The starting design is an 82-residue minibinder that lays its first helix across the strands of its target, a SnoaL-like domain-containing protein from leotiomyceta.

Target sequence: MPIDDFIEVSKTGRRNGDHIMHRENGTLVELNPATGRAVGKMKATITQRFSFEGVECDVECDCRFIMWCAKGPSGWKVHFKRLFYEKDKIVPVDGKNVPEFSADELKPYPYGYRYLGAAQARLGHKIKLDLPTMADDDKFRGMYEAMERWLGGEDIRETLGIPV

Starting binder sequence: GSLSDLSEEELEKEKSKLIFQLKALLIFWGKYYNPLLEDSDEEEMEVLTKLIESSKYFETFEITVIMSDGKKKVFELTVPKQ

Here is the predicted structure of the unmutated complex.
Amino acid sequence: MPIDDFIEVSKTGRRNGDHIMHRENGTLVELNPATGRAVGKMKATITQRFSFEGVECDVECDCRFIMWCAKGPSGWKVHFKRLFYEKDKIVPVDGKNVPEFSADELKPYPYGYRYLGAAQARLGHKIKLDLPTMADDDKFRGMYEAMERWLGGEDIRETLGIPV
Amino acid sequence: GSLSDLSEEELEKEKSKLIFQLKALLIFWGKYYNPLLEDSDEEEMEVLTKLIESSKYFETFEITVIMSDGKKKVFELTVPKQ
């Protein structure tokens, strides 16, 4: 069956032998049958393998995904997604060695994605510095407000800061 | 089908279906997105959700994606049948 809609997907940056995998660590759904709206709350770990100067590592970034969903004629659709970065770490592949990251390389990035940000920047990516983290109380409270409003049937684009 | 007409058992089945679809979306999304560079939007997530729901019944299907630079990319997604 052909897909009726076209989607626009941001082009990924250059791959350099990297392996990206997301680990799902738990998923809960709140559903309001009166509005046909649901919110998915997912705990996950973004993992990515890097190799720098012959030294392999995995970066593991624990995060929370929030998915705002609605039941449409053809099934459930995800209308909005947000990702909160909680904490990350760098892990040796050989059980011993990781690439060296200086304090100056790590410093620009928030605690929630410090190693992932630094490692991806070393691959040549331009990294957003204002992504939501668990330290941002206003964005965190806004997400819970957006969940409640969505389940009640409201349009939340303004609450999420999304232009129309 | 209005969801308000469903029994409690049927609503739990709807939740489980959605949970499965969100887990599948996570796998697909991680394959094609760099999370540090992107915010998803309603249109993008709608199409990806539709693709995952459709793939529940197909071994292979084609999708066409219009990339942010305007170029078309066609790829196949293979999923197990239920």

Along that helix, binder Leu18, Ile19, Leu22, Leu26 and Trp29 cover a largely hydrophobic surface that includes target Val29, Met42, Phe65, Met67 and Trp76. In the following loop, binder Leu36 nestles against target Tyr85, Tyr113 and Leu116. None of these binders has been made or assayed; all structures and outcomes are computed. Each mutant is built from and compared with the best design so far, called the reference.

## Mutant 1: D39H and E44D

Binder Asp39, in the loop, and Glu44, in the first strand, have no consistent target contacts. The model scores the double substitution as inconsequential, and the reference stays. His39 makes a backbone hydrogen bond to target Lys128 and Asp44 grazes target Lys81, while binder Lys50 loses its salt bridge to target Asp5. These small changes may cancel.

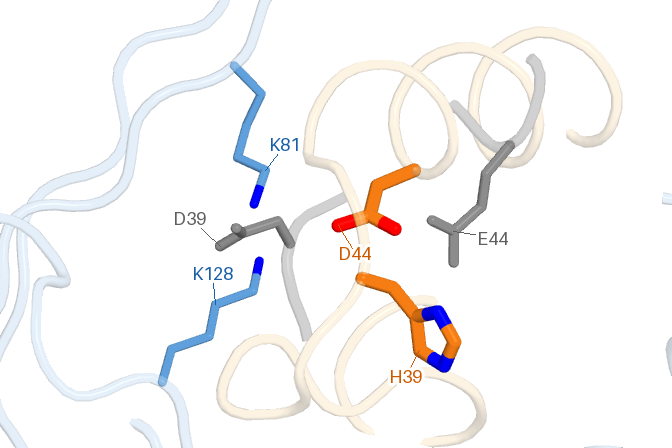
D39H and E44D near target Lys81 and Lys128, with the old binder overlaid on the new pose, old side chains gray, new ones orange and target residues blue. Only one of the repeated predictions is pictured each time, with dashes for its possible hydrogen bonds; the text goes by what most predictions agree on, which may be fewer bonds.

## Mutant 2: S4A, Q21Y and L48K

Binder Ser4, near the N-terminus, brushes target Pro33, and helical Gln21 brushes target Trp76; Leu48 in the first strand has no regular partner. Together the substitutions likely favor complex formation, and this mutant becomes the reference.

The pose shifts. Ala4 forms a backbone hydrogen bond with target Pro33, Tyr21 lies against target Trp76, and Lys48 just reaches target Ser74. Binder Glu44 also gains a salt bridge to target Lys77. Aromatic packing plausibly helps, but no substitution can be credited alone.

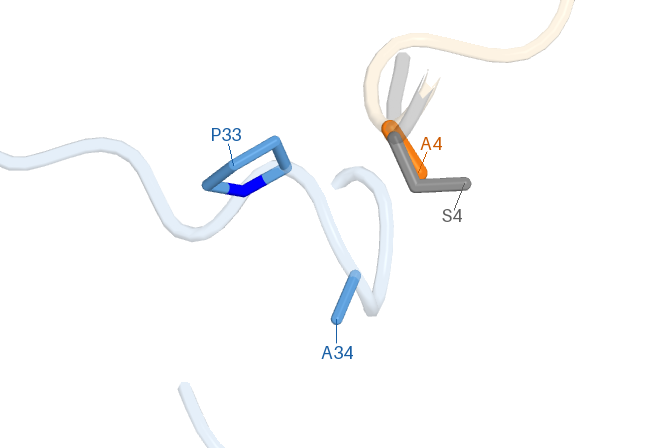
S4A beside target Pro33 and Ala34.

## Mutant 3: L18H and L36W

Binder Leu18 rests on target Val29, Cys69 and Trp76, while Leu36 sits among target Tyr85, Tyr113, Leu116, Ile127 and Leu131. Predicted binding drops, so the reference stands.

In a shifted pose, His18 contacts target Leu31 and hydrogen-bonds to Trp76 but leaves Val29 and Cys69. Trp36 abandons the leucine's pocket for target His125. A polar ring probably suits the first site poorly, and an indole may be too large for the second.

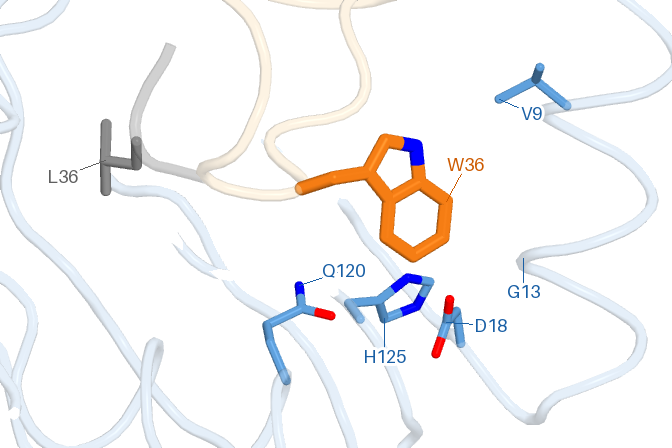
L36W with target Gln120 and His125, the old binder overlaid on the new pose.

## Mutant 4: L11W and F58I

Binder Leu11, early in the helix, touches target Pro33; Phe58 in the second strand makes no lasting target contact. The computed effect is negligible, and neither substitution is kept. Ile58 stays free, while Trp11 spreads over target Leu31, Pro33, Lys71 and Trp76. Binder Leu3 and Ala4 lose contacts in that same patch, suggesting that tryptophan merely replaces its neighbors.

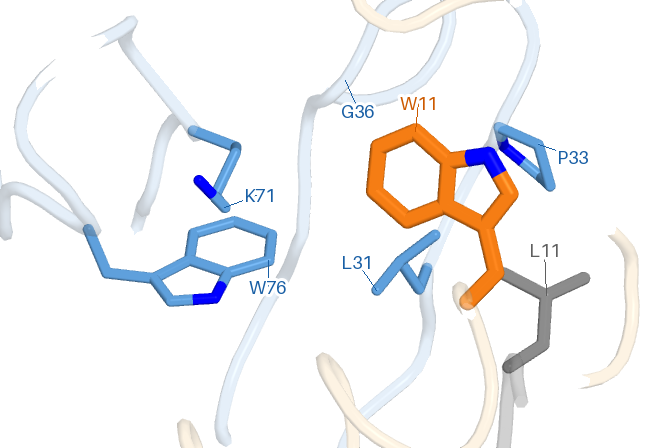
L11W among target Leu31, Pro33, Lys71 and Trp76.

## Mutant 5: L18F and K31R

Binder Leu18 occupies its site on target Val29, Cys69 and Trp76, and Lys31, late in the helix, leans on target Val9. The pair likely disfavors complex formation and is discarded.

Phe18 keeps the leucine's partners and adds target Ala38 and Val39, whereas Arg31 loses its hold on the target. The ring may crowd the site, or the loss at position 31 may matter; the contacts do not settle it.

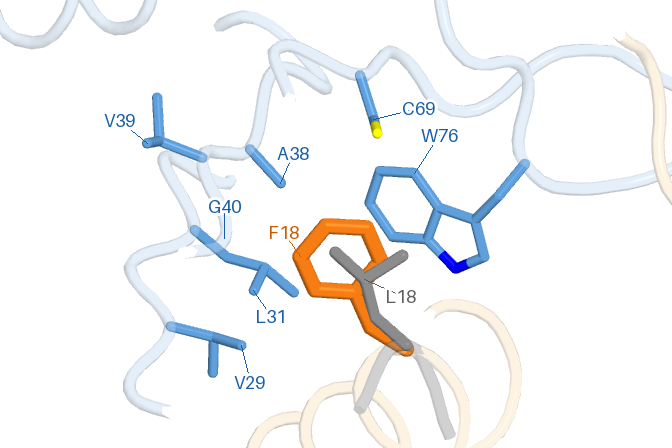
L18F among target Val29, Ala38, Val39, Cys69 and Trp76.

## Mutant 6: K31Q and E44R

Binder Lys31 touches target Val9, while Glu44 pairs with target Lys77 and hydrogen-bonds to His79. Binding falls in the model, leaving the reference in place.

Gln31 finds target Phe6 and the backbone of Ile20, but Arg44 has no stable partner. Binder Met45 also loses its backbone bond to target Val78. Reversing the charge beside a target lysine is a plausible cause.

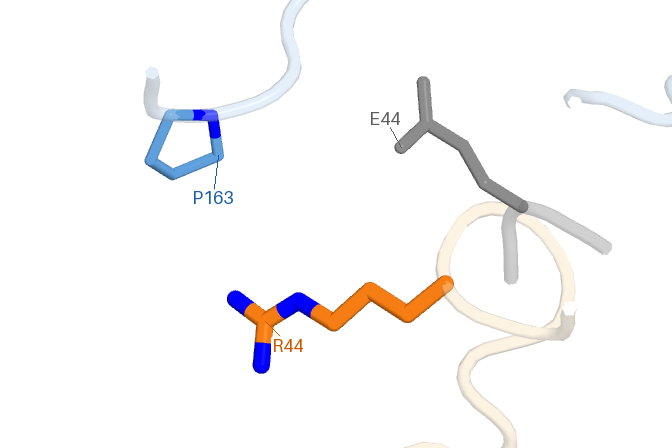
E44R with target Pro163, the old binder overlaid on the new pose.

## Mutant 7: L37Q and D39H

In the binder loop, Leu37 lies against target His125 and Asp39 is unengaged. The model judges the pair beneficial, making this the new reference.

Gln37 hydrogen-bonds to the backbone of target Lys126, while His39 has no persistent contact. The pose shifts, bringing binder Pro35 onto target Ile46 and binder Glu42 to target Phe80 and Arg157, the latter through a salt bridge. Since D39H gave no gain in mutant 1, the polar glutamine may matter more, although the backgrounds differ.

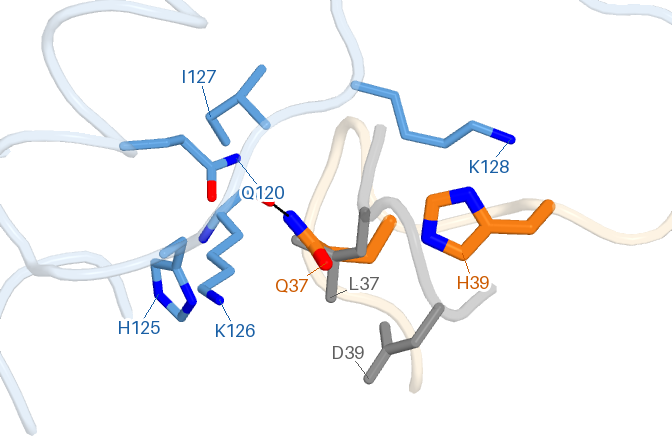
L37Q and D39H near target Gln120, His125, Lys126 and Lys128.

## Mutant 8: L36M and M45K

Binder Leu36 fills its hydrophobic pocket, and Met45 in the first strand pairs its backbone with target Val78. These substitutions are expected to weaken the complex and are not retained.

Met36 keeps most of the pocket, exchanging target Leu131 for Gln120. Lys45 loses the backbone bond and only skims target Lys77. Disrupted strand pairing beside a like charge could explain the decline, as could methionine's greater flexibility.

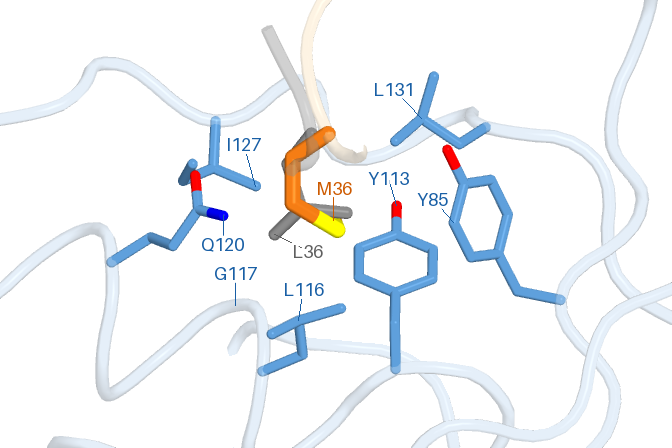
L36M among target Tyr85, Tyr113, Leu116, Gln120, Ile127 and Leu131.

## Mutant 9: W29F and E43S

Binder Trp29, in the helix, covers target Phe65, Met67 and Lys81; loop residue Glu43 grazes target Val78 and His79. Predicted binding holds steady, as does the reference. Phe29 keeps all three partners, so a smaller ring seems sufficient. Ser43 adds a backbone bond to target His79 without evident benefit.

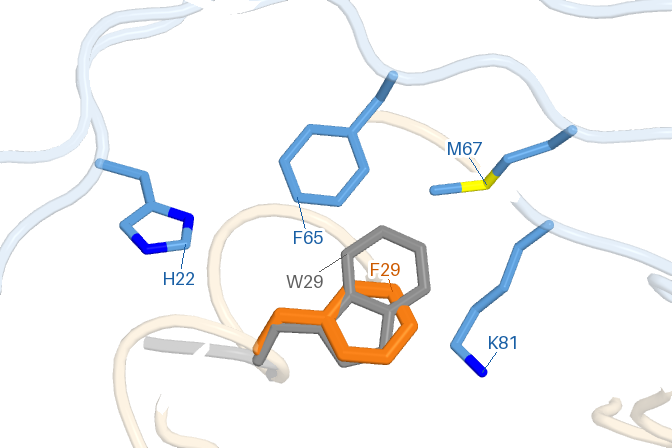
W29F beside target Phe65, Met67 and Lys81.

## Mutant 10: S16R and V74T

Neither binder Ser16, in the helix, nor Val74, in the third strand, has a settled target contact. The mutant scores as neutral in the model and is set aside. Arg16 and Thr74 are equally unengaged, which probably explains the indifference.

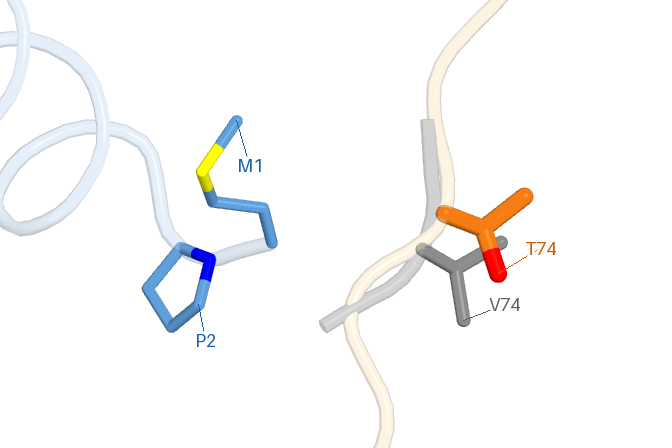
V74T with target Met1 and Pro2.

## Mutant 11: Y21H and L22I

In the binder helix, Tyr21 rests on target Trp76 and Leu22 on target Met67. The substitutions likely leave complex formation unaffected, and the reference remains. His21 has only slight contact with Trp76, while Ile22 adds target Thr27 and Met42. Gain may offset loss, or both sites may simply be tolerant.

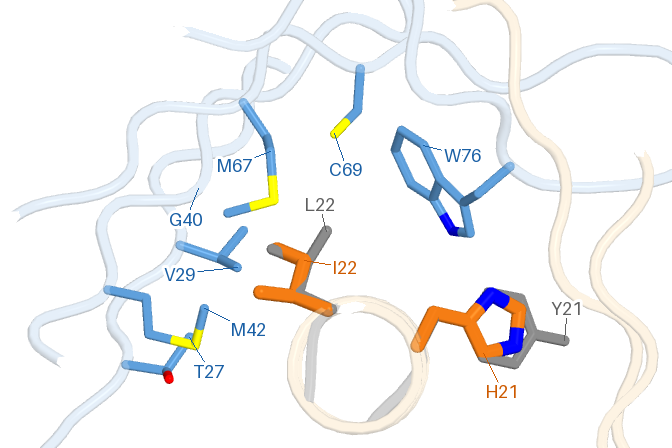
Y21H and L22I near target Thr27, Met42, Met67 and Trp76.

## Mutant 12: W29F and V74T

Binder Trp29 contacts target Phe65, Met67 and Lys81, while Val74 has no partner. Modelled binding is essentially unchanged, so neither substitution is adopted. Phe29 again preserves the contacts and Thr74 makes none, supporting the view that either aromatic residue serves at position 29.

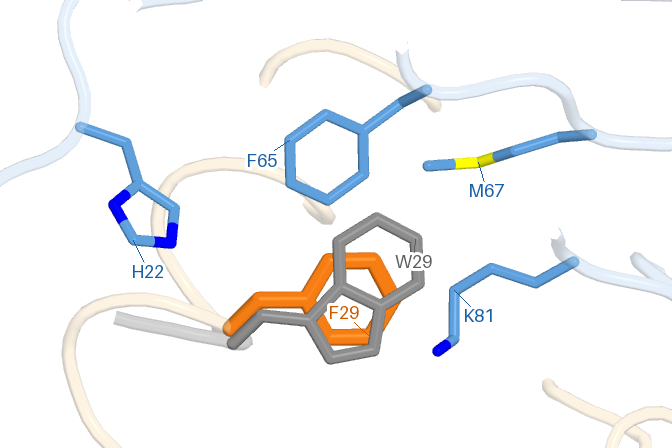
W29F with target His22, Phe65, Met67 and Lys81.

## Mutant 13: K23E, E38Q and E44P

Binder Lys23, in the helix, lies against target Glu24. Glu38 in the loop is free, and Glu44 hydrogen-bonds to target His79. The model finds the combination detrimental, and the reference is kept.

Glu23 now puts a negative charge beside target Glu24, and Gln38 merely brushes target Lys81. Pro44 still touches His79 but loses the hydrogen bond. Charge repulsion and proline's poor fit to a strand are both credible causes.

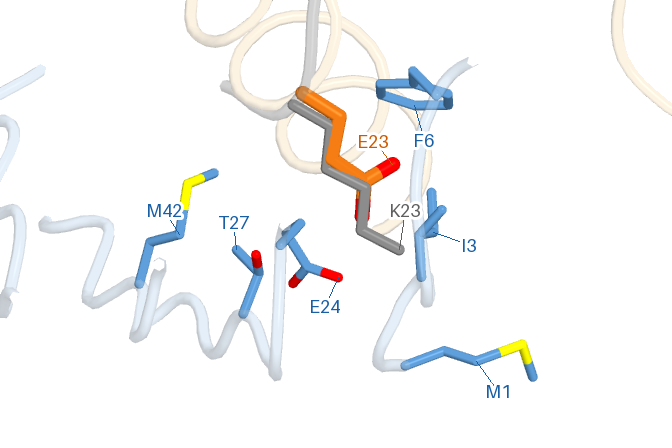
K23E near target Glu24, Thr27 and Met42.

## Mutant 14: K15Q and I19T

On the binder helix, Lys15 touches target Leu31, and Ile19 touches target Thr27 and Val29. The pair is predicted to make little difference and is not carried forward. Thr19 keeps only Thr27, but Gln15 moves onto Val29 and hydrogen-bonds to its backbone, perhaps compensating.

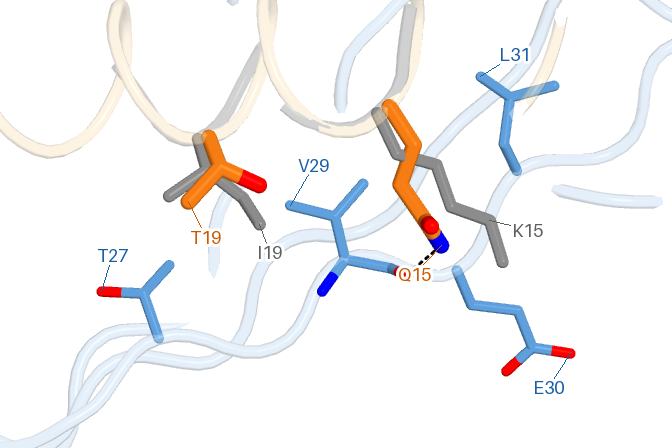
K15Q and I19T near target Thr27, Val29 and Leu31.

## Mutant 15: S40E and E43V

In the binder loop, Ser40 has no regular partner and Glu43 lightly touches target Val78 and His79. Predicted binding rises, and the mutant becomes the reference.

Glu40 only grazes target Lys81. Val43 settles against target Val78, Phe80 and Lys81 and forms a backbone bond with His79, while binder Glu44 gains one with Val78. Serine also made the His79 bond, in mutant 9, without a gain. Valine's hydrophobic packing and strand preference may therefore be the difference, though S40E could contribute.

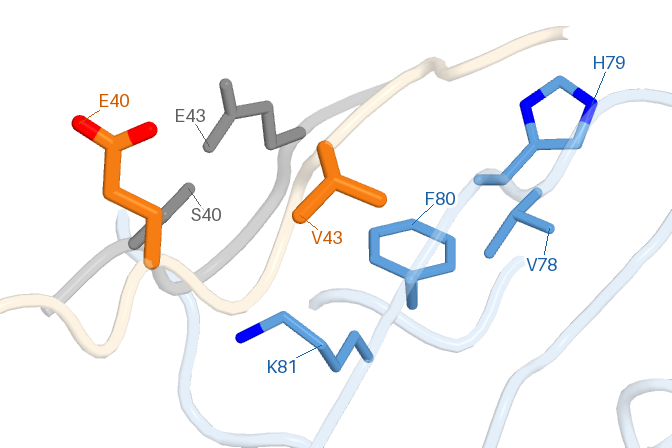
S40E and E43V along target Val78, His79, Phe80 and Lys81.

## The resulting design

Mutant 15 is the best design overall, carrying S4A, Q21Y, L37Q, D39H, S40E, E43V and L48K. Its interface is modelled with confidence, and it is predicted to bind far better than the start.

Final binder sequence: GSLADLSEEELEKEKSKLIFYLKALLIFWGKYYNPLQEHEDEVEMEVKTKLIESSKYFETFEITVIMSDGKKKVFELTVPKQ

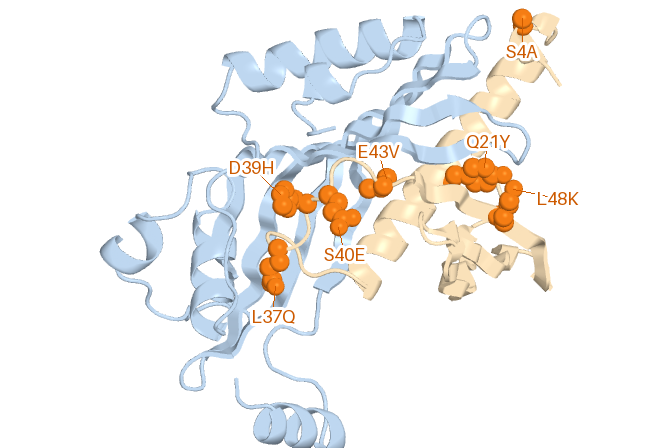
The final complex, with the target pale blue, the binder pale orange and side chains that differ from the start as orange spheres.

The predictions favor a hydrophobic helix face, with binder Leu18, Leu22 and Leu26 on the target's strands and an aromatic residue at position 29 over target Phe65 and Met67. Positions 11, 15, 19, 21 and 22 tolerate some variation. In the loop, they favor leucine at binder position 36, in the pocket around target Tyr85 and Tyr113, with polar glutamine at 37. Binder positions 43 to 45 do best paired with the target strand at Val78 and His79, with valine at 43 and glutamate at 44 near target Lys77.

Because substitutions came in groups, the cautions are inferences. The predictions argue against rings at binder position 18, tryptophan or methionine at 36, replacing Lys31, an acid at 23 beside target Glu24, and proline at 44 or positive charge at 44 or 45.